Side-chain swaps in a minibinder against phage lambda protein FI

The target was FI, a DNA-packaging protein of Escherichia phage lambda. Its site centred on a glutamate-rich helix with a small hydrophobic patch, next to an exposed loop phenylalanine.

Target sequence: MTKDELIARLRSLGEQLNRDVSLTGTKEELALRVAELKEELDDTDETAGQDTPLSRENVLTGHENEVGSAQPDTVILDTSELVTVVALVKLHTDALHATRDEPVAFVLPGTAFRVSAGVAAEMTERGLARMQ

Starting binder, 69 residues: SSPKRRNEPLTNPEMKEEIPEYIKKLKKKVIELFGGPDSPEAKAVFKYIDKKYGELLEAVEELEKKENS

Predicted complex (target, then binder):
């Protein structure tokens, strides 16, 4: 199996998961990514995954830079202290997926996920994640 | 560093059990990818998996140890 075949599979899996994946690295790194995405795809098949989350964050990209997101619908939510962080290492956590309200077993490096503000601060202090 | 937050669940018995199971699932996917466990390419990826996720297990254990020391 060549790197070109691995890259083609990564591209296909990224599309199925609606996720940007890196297509660079050694053959072993690419093969591991393929295996990781395939395993995640199997989990997604069991849950009715949604590729269009409520926020449509790409649509609101300009608002994110413009501070305060022009439209705070309801500032009060039951789980209002959740913040989005990006993992720097693979983690097992009780966080919710950034786009789904379900627990994730492990968070891949570079994946955005939601945790309580206290957890986010601790992970950032330890270099396990960074604030979004 | 002083991790006095309530988020110590990064290190629990279930996590230590789930990581090895995840490694097993990953290795199964690699076997399918290369058409067998005996291929040199599959073995190279197995080593990479063990290294990467072994480091994760060590990080989990180190965090747990800090709480006890």
């Amino acid at each position: 199996m060549t790197k070109d075949e691995l890259i083609a599979r990564l591209r296909s899996l990224g599309e199925q998961l609606n996720r940007d994946v890196s297509l660079t690295g050694t053959k072993e790194e690419l093969a591991l990514r393929v295996a990781e995405l395939k395993e995640e795809l199997d989990d997604t098949d069991e849950t009715a995954g949604q590729d269009t989350p409520l926020s449509r964050e790409n649509v609101l990209t300009g608002h994110e830079n413009e501070v305060g997101s022009a439209q705070p619908d309801t500032v009060i939510l039951d789980t209002s202290e959740l913040v989005t962080v990006v993992a720097l290492v693979k983690l097992h956590t009780d966080a919710l997926h950034a786009t789904r309200d379900e627990p994730v077993a492990f968070v891949l490096p570079g994946t955005a996920f939601r945790v309580s503000a206290g957890v986010a601060a601790e992970m950032t202090e330890r270099g396990l994640a960074r604030m979004q | 560093s002083s991790p006095k937050r309530r988020n110590e669940p990064l290190t629990n018995p279930e996590m230590k059990e789930e990581i090895p199971e995840y490694i097993k699932k990953l290795k199964k996917k690699v076997i399918e990818l290369f058409g067998g466990p005996d291929s040199p390419e599959a073995k190279a990826v197995f080593k990479y998996i063990d290294k990467k996720y072994g480091e994760l297990l060590e990080a989990v254990e180190e965090l747990e140890k800090k709480e006890n020391s």

All structures were computed, and each effect reflects a prediction about the interface rather than a measurement.

Initially, the binder's first helix laid L26, L33 and F34 around target A31 and A35, while V45 and I49 on its second helix covered target L32. Salt bridges flanked this patch. Each variant was made from the best design so far, called the reference. Residues belong to the binder unless marked as the target's.

The swap L56D, in the second helix, was predicted to be tolerated. Neither side chain made steady contact with the target, which may explain the indifference, although the binder shifted and K52 lost its salt bridge to target E36. The starting design remained the reference.

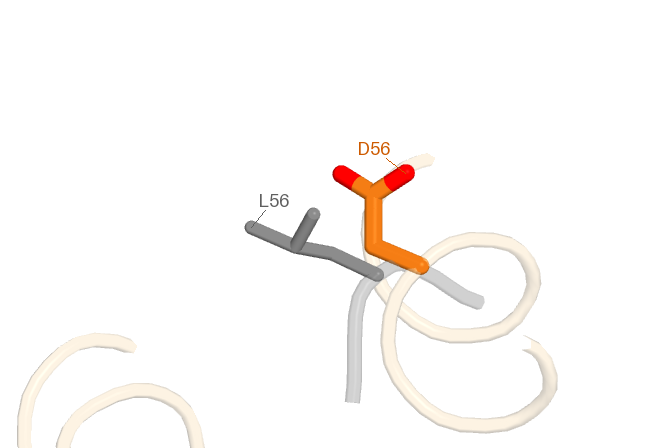
L56D is shown with the old side chain gray and the new one orange; target residues, blue in close-ups, were too distant to draw. Each close-up shows one of several predicted models, with close polar atoms joined by dashes; some don't hold up in repeat predictions, and the text doesn't count them.

K25N, in the first helix, was predicted to be harmless but brought no gain and was not kept. Asparagine still lay against target E39 without the lysine's salt bridge. New contacts from the binder's N-terminal loop may have compensated.

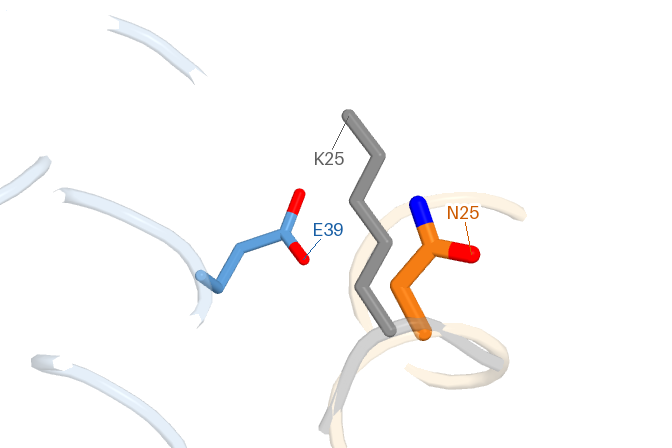
K25N is shown beside target E39.

With E41D and E55D, both in the second helix, the modelled interaction got much stronger. D41 preserved the salt bridge to target K27, and position 55 had no lasting contact before or after. The binder shifted, and loop residue R6 gained a salt bridge to target D43 and a hydrogen bond to target H92. That anchoring plausibly helped, though neither swap could be credited alone. This variant became the reference.

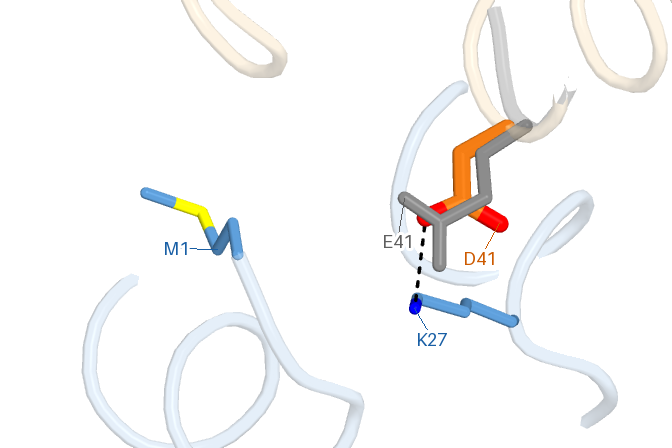
E41D is shown with target M1 and K27.

R6Y was predicted to weaken binding and was dropped. Tyrosine stayed against target H92, T93 and D94 and hydrogen-bonded to target D43. It could not replace arginine's salt bridges to target D43 and D94, suggesting that positive charge mattered here.

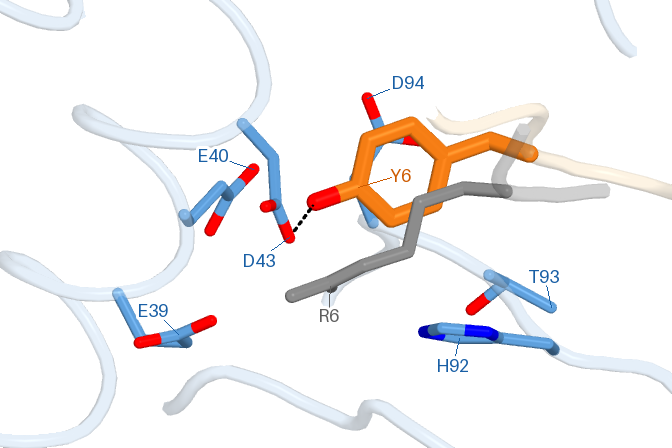
R6Y is shown among target D43, H92, T93 and D94.

The pair E18D and Y48R, one in each helix, was predicted to be very damaging. R48 added a salt bridge to target E29, but the shorter D18 no longer reached target F106. The binder moved, and R6 let go of target D43 and H92. The variant did not separate the swaps' effects and was set aside.

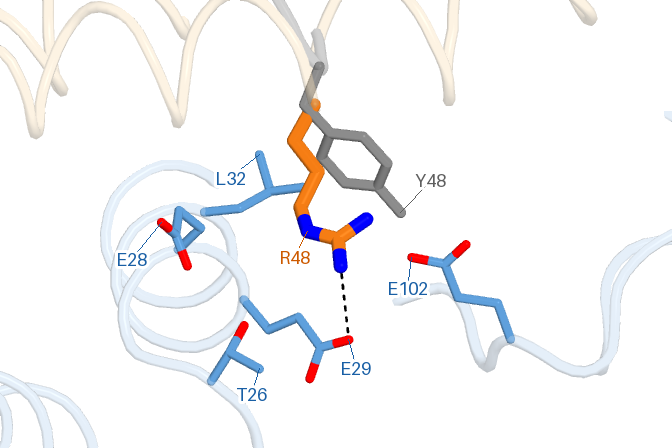
Y48R is shown with target E28, E29 and L32.

Together, N7M in the loop and L33M in the first helix were predicted to be tolerated, leaving the reference unchanged. M7 traded asparagine's hydrogen bonds with target H92 and T93 for packing against target E122 and L128, while M33 added contact with target A31. K4 took over the salt bridge to target D43 from R6, so gains and losses may have cancelled.

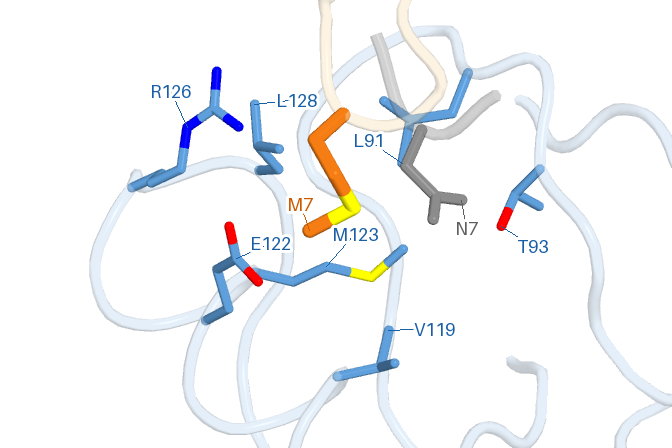
N7M is shown near target T93, E122, M123 and L128.

A variant carrying Y22K and D41E was expected to be a much weaker binder and was discarded. In the first helix, K22 formed salt bridges to target E36 and E39 but lacked the ring's packing against target E39 and A105. E41 still paired with target K27, while R6 lost target H92. Either removing the ring or reversing the earlier swap could have been responsible.

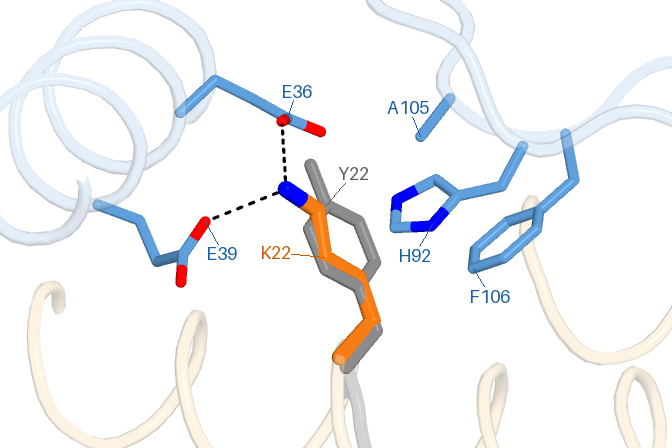
Y22K is shown with target E36, E39, A105 and F106.

The loop swaps R5Y and N7F were predicted to be very harmful, and neither was kept. Y5 gained contact with target A95, and F7 spread across target V119, M123 and L128. However, the hydrogen bonds of N7 disappeared, and R6 left target D43 and H92 as the binder shifted. Aromatic packing apparently did not make up for these polar contacts.

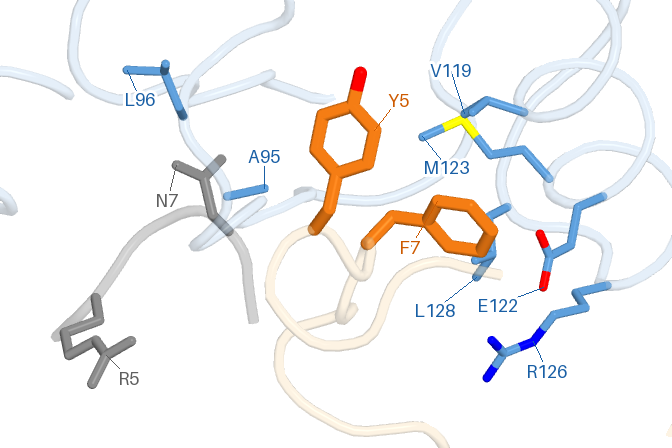
R5Y and N7F are shown with target A95, V119, M123 and L128.

R6K was predicted to strengthen binding. Lysine retained the salt bridges to target D43 and D94 without arginine's hydrogen bonds to target H92 and T93, and L10 gained contact with target L91. A slimmer cation may have let the loop settle while still matching the acids. This variant became the reference.

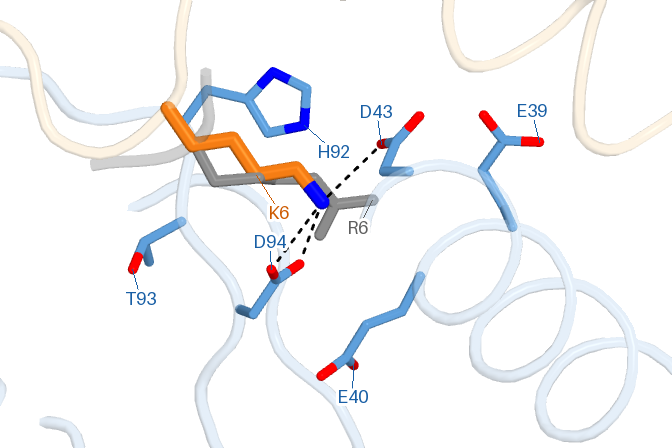
R6K is shown among target D43, H92 and D94.

With E18D alone, the modelled interaction got much weaker, so glutamate stayed. E18 had hydrogen-bonded to target H92 and rested against target F106. Aspartate, a methylene shorter, did neither, and K6 lost target D43 in the altered pose. Since the charge was unchanged, reach was the likely requirement.

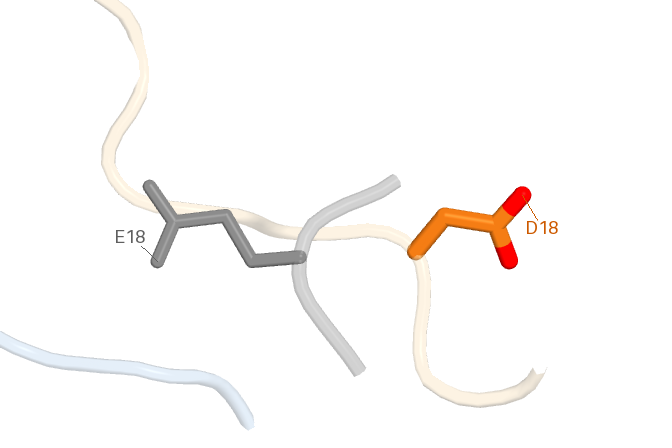
E18D is shown with no target residue near enough to draw.

K6N was predicted to be highly damaging and was rejected. Asparagine lost the salt bridges to target D43 and D94 and found no stable partner, while N7 lost its hydrogen bonds to target H92 and T93. Lacking both charge and length, it probably could not hold the loop in place.

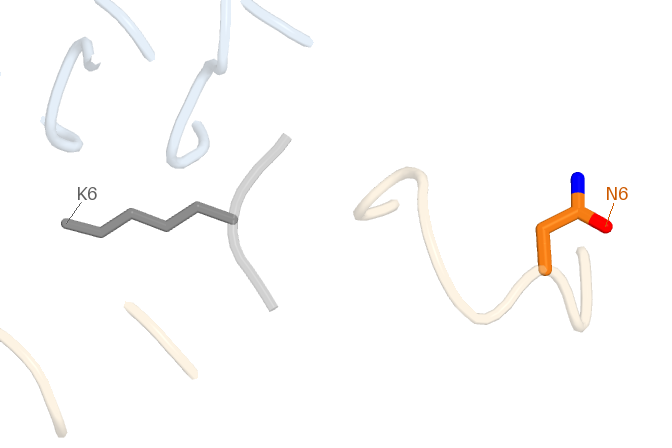
K6N is shown with no target residue within drawing range.

A59K, in the second helix, was predicted to weaken binding greatly, and the reference stood. Alanine had only grazed target L108, and lysine made no persistent contact. K6 disengaged from target D43, H92 and D94, but the local contacts did not explain why.

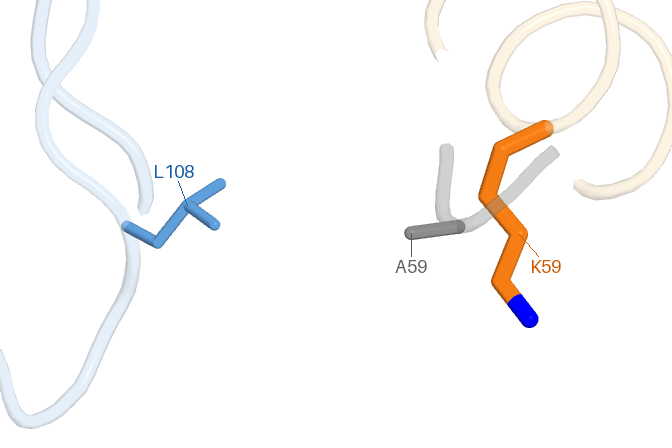
A59K is shown beside target L108.

Combining T11Y in the loop with L26V in the first helix was predicted to be very harmful. Position 11 remained peripheral, and valine touched target A35 and E36 as leucine had. The binder nevertheless shifted, and K6 lost its hold on target D43. The contacts singled out neither swap, and both were dropped.

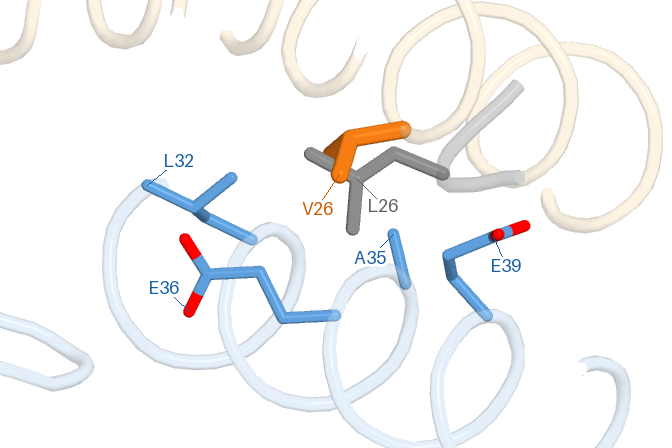
L26V is shown with target L32, A35, E36 and E39.

The F34V variant was expected to be a weaker binder and was not retained. Phenylalanine had reached from the first helix to target M1 and A31, whereas valine seemed too small to span the gap. Y48 also lost its packing against target E28 and L32.

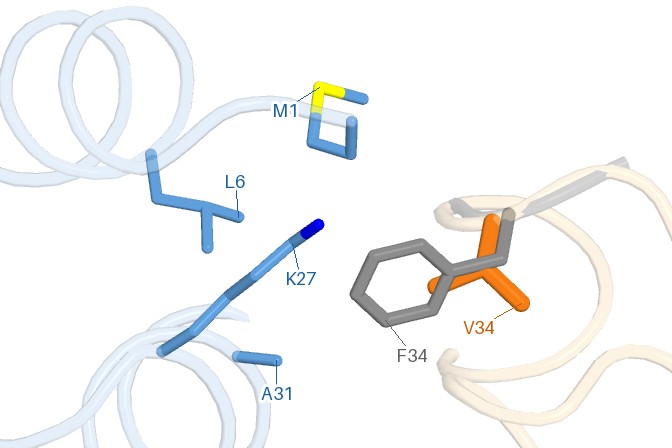
F34V is shown with target M1, L6, K27 and A31.

K25N, made on the current reference, was predicted to be very damaging, so lysine stayed. The salt bridge to target E39 vanished, asparagine scarcely reached that residue, and E18 lost its hydrogen bond to target H92. The same swap had been tolerated in the starting design, suggesting that the bridge's value depended on the surrounding interface.

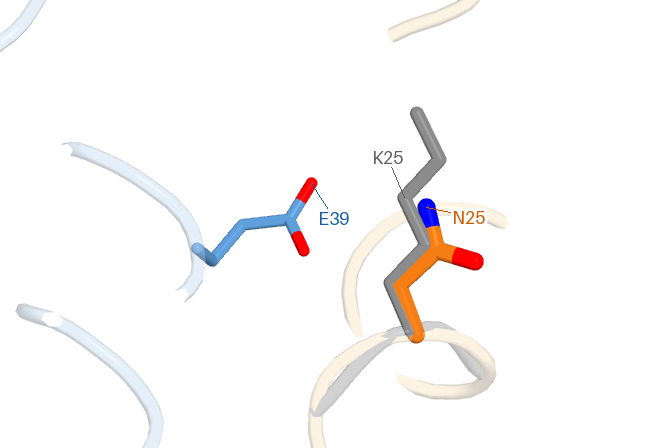
K25N is shown next to target E39.

The modelled interaction got much weaker with N12E and L26K, both in the first helix. E12 lost asparagine's contact with target K90. K26 gained salt bridges to target E36 and E39 but gave up leucine's packing against target A35, and K6 came away from target D43. The added charge pairs apparently could not offset these losses, and neither swap was kept.

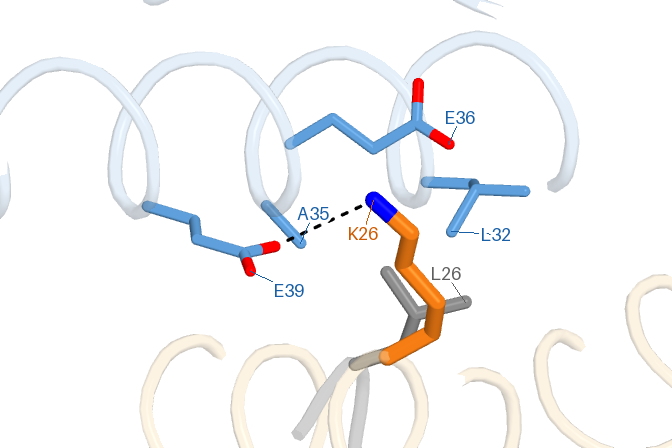
L26K is shown with target L32, A35, E36 and E39.

T11Q with I19W was predicted to weaken binding sharply and was discarded. Position 11 lost only a glancing contact with target K90. In the first helix, I19 had rested on target F106, whereas tryptophan lay against target K90 and P109 in a shifted pose. Its bulk may have displaced the binder, although it was not tested alone.

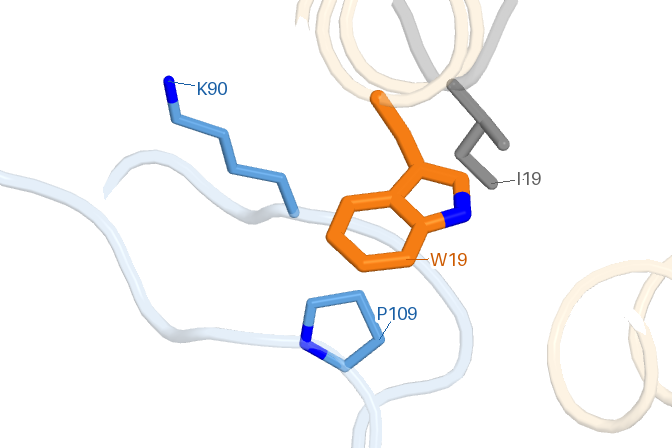
I19W is shown with target K90 and P109.

I23T with Y48R was predicted to be slightly advantageous. Position 23, in the first helix, stayed out of the interface. R48 kept tyrosine's contacts with target E28 and E29, gave up target L32 and formed a salt bridge to target E29. That pairing may explain the small gain, though I23T could have contributed. The result also pointed to E18D as the likelier liability in the earlier pair with Y48R. This variant became the reference.

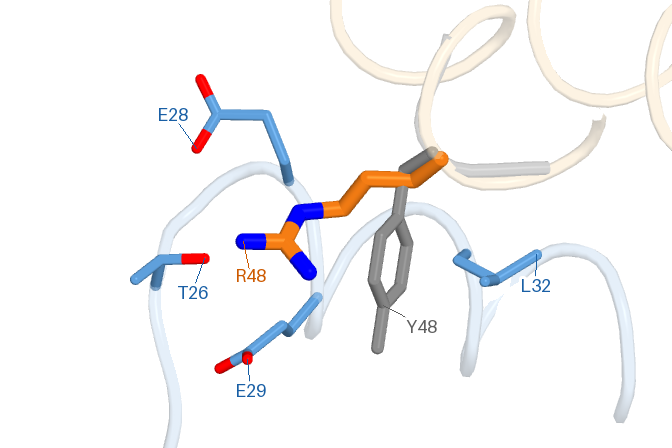
Y48R is shown with target T26, E28, E29 and L32.

Y53L, in the second helix, was predicted to be very harmful and was not adopted. Leucine could not replace tyrosine's hydrogen bond to target E36 and instead touched target P109, while the binder shifted and K6 lost target D43. The hydroxyl may have helped align the helices.

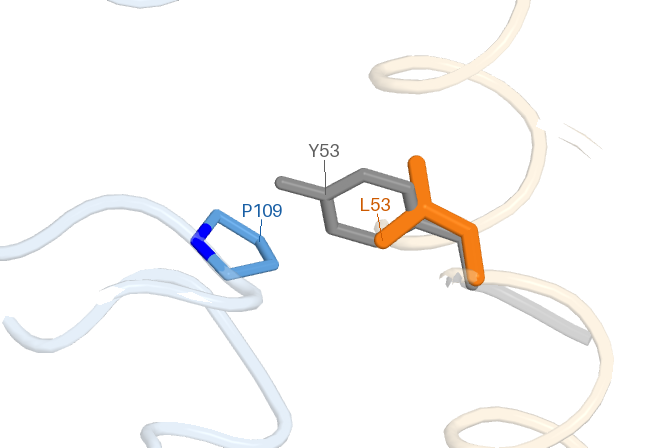
Y53L is shown beside target P109.

The best design overall carried R6K, I23T, E41D, Y48R and E55D. Its interface was predicted with confidence, and it was expected to be a much stronger binder than the starting design.

Final sequence: SSPKRKNEPLTNPEMKEEIPEYTKKLKKKVIELFGGPDSPDAKAVFKRIDKKYGDLLEAVEELEKKENS

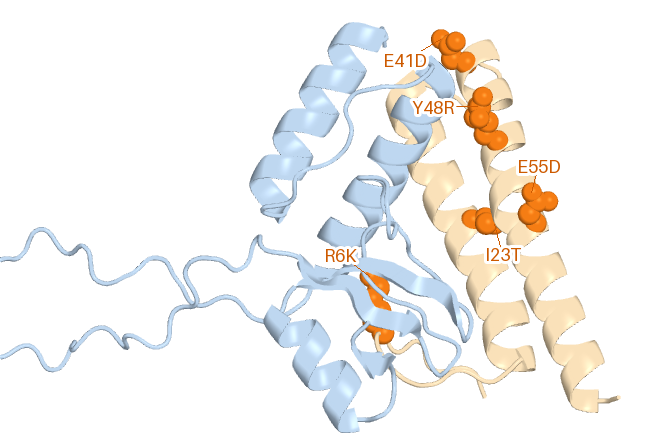
The final complex is shown with the target pale blue, the binder pale orange and the side chains that differ from the start as orange spheres.

The predictions favored a binder that covered the hydrophobic patch on the target helix and paired with the charges around it. L26, L33, V45, I49 and a large side chain at position 34 supplied the packing. K25, K29, R48 and K52 met the target's acids, D41 met target K27, and Y53 offered a hydrogen bond to target E36. Around target F106, the preferred designs retained I19, aromatic Y22 and a glutamate at position 18, long enough to reach target H92. The loop fared best with a cation at position 6, preferably lysine, between target D43 and D94.

The predictions disfavored neutral residues at position 6 and, once the loop was anchored, asparagine at position 25. They also went against shortening E18 or F34, leucine at position 53 and lysine at position 59. Extra aromatic bulk or new salt bridges brought no predicted gain in variants where position 6 lost its grip on the target.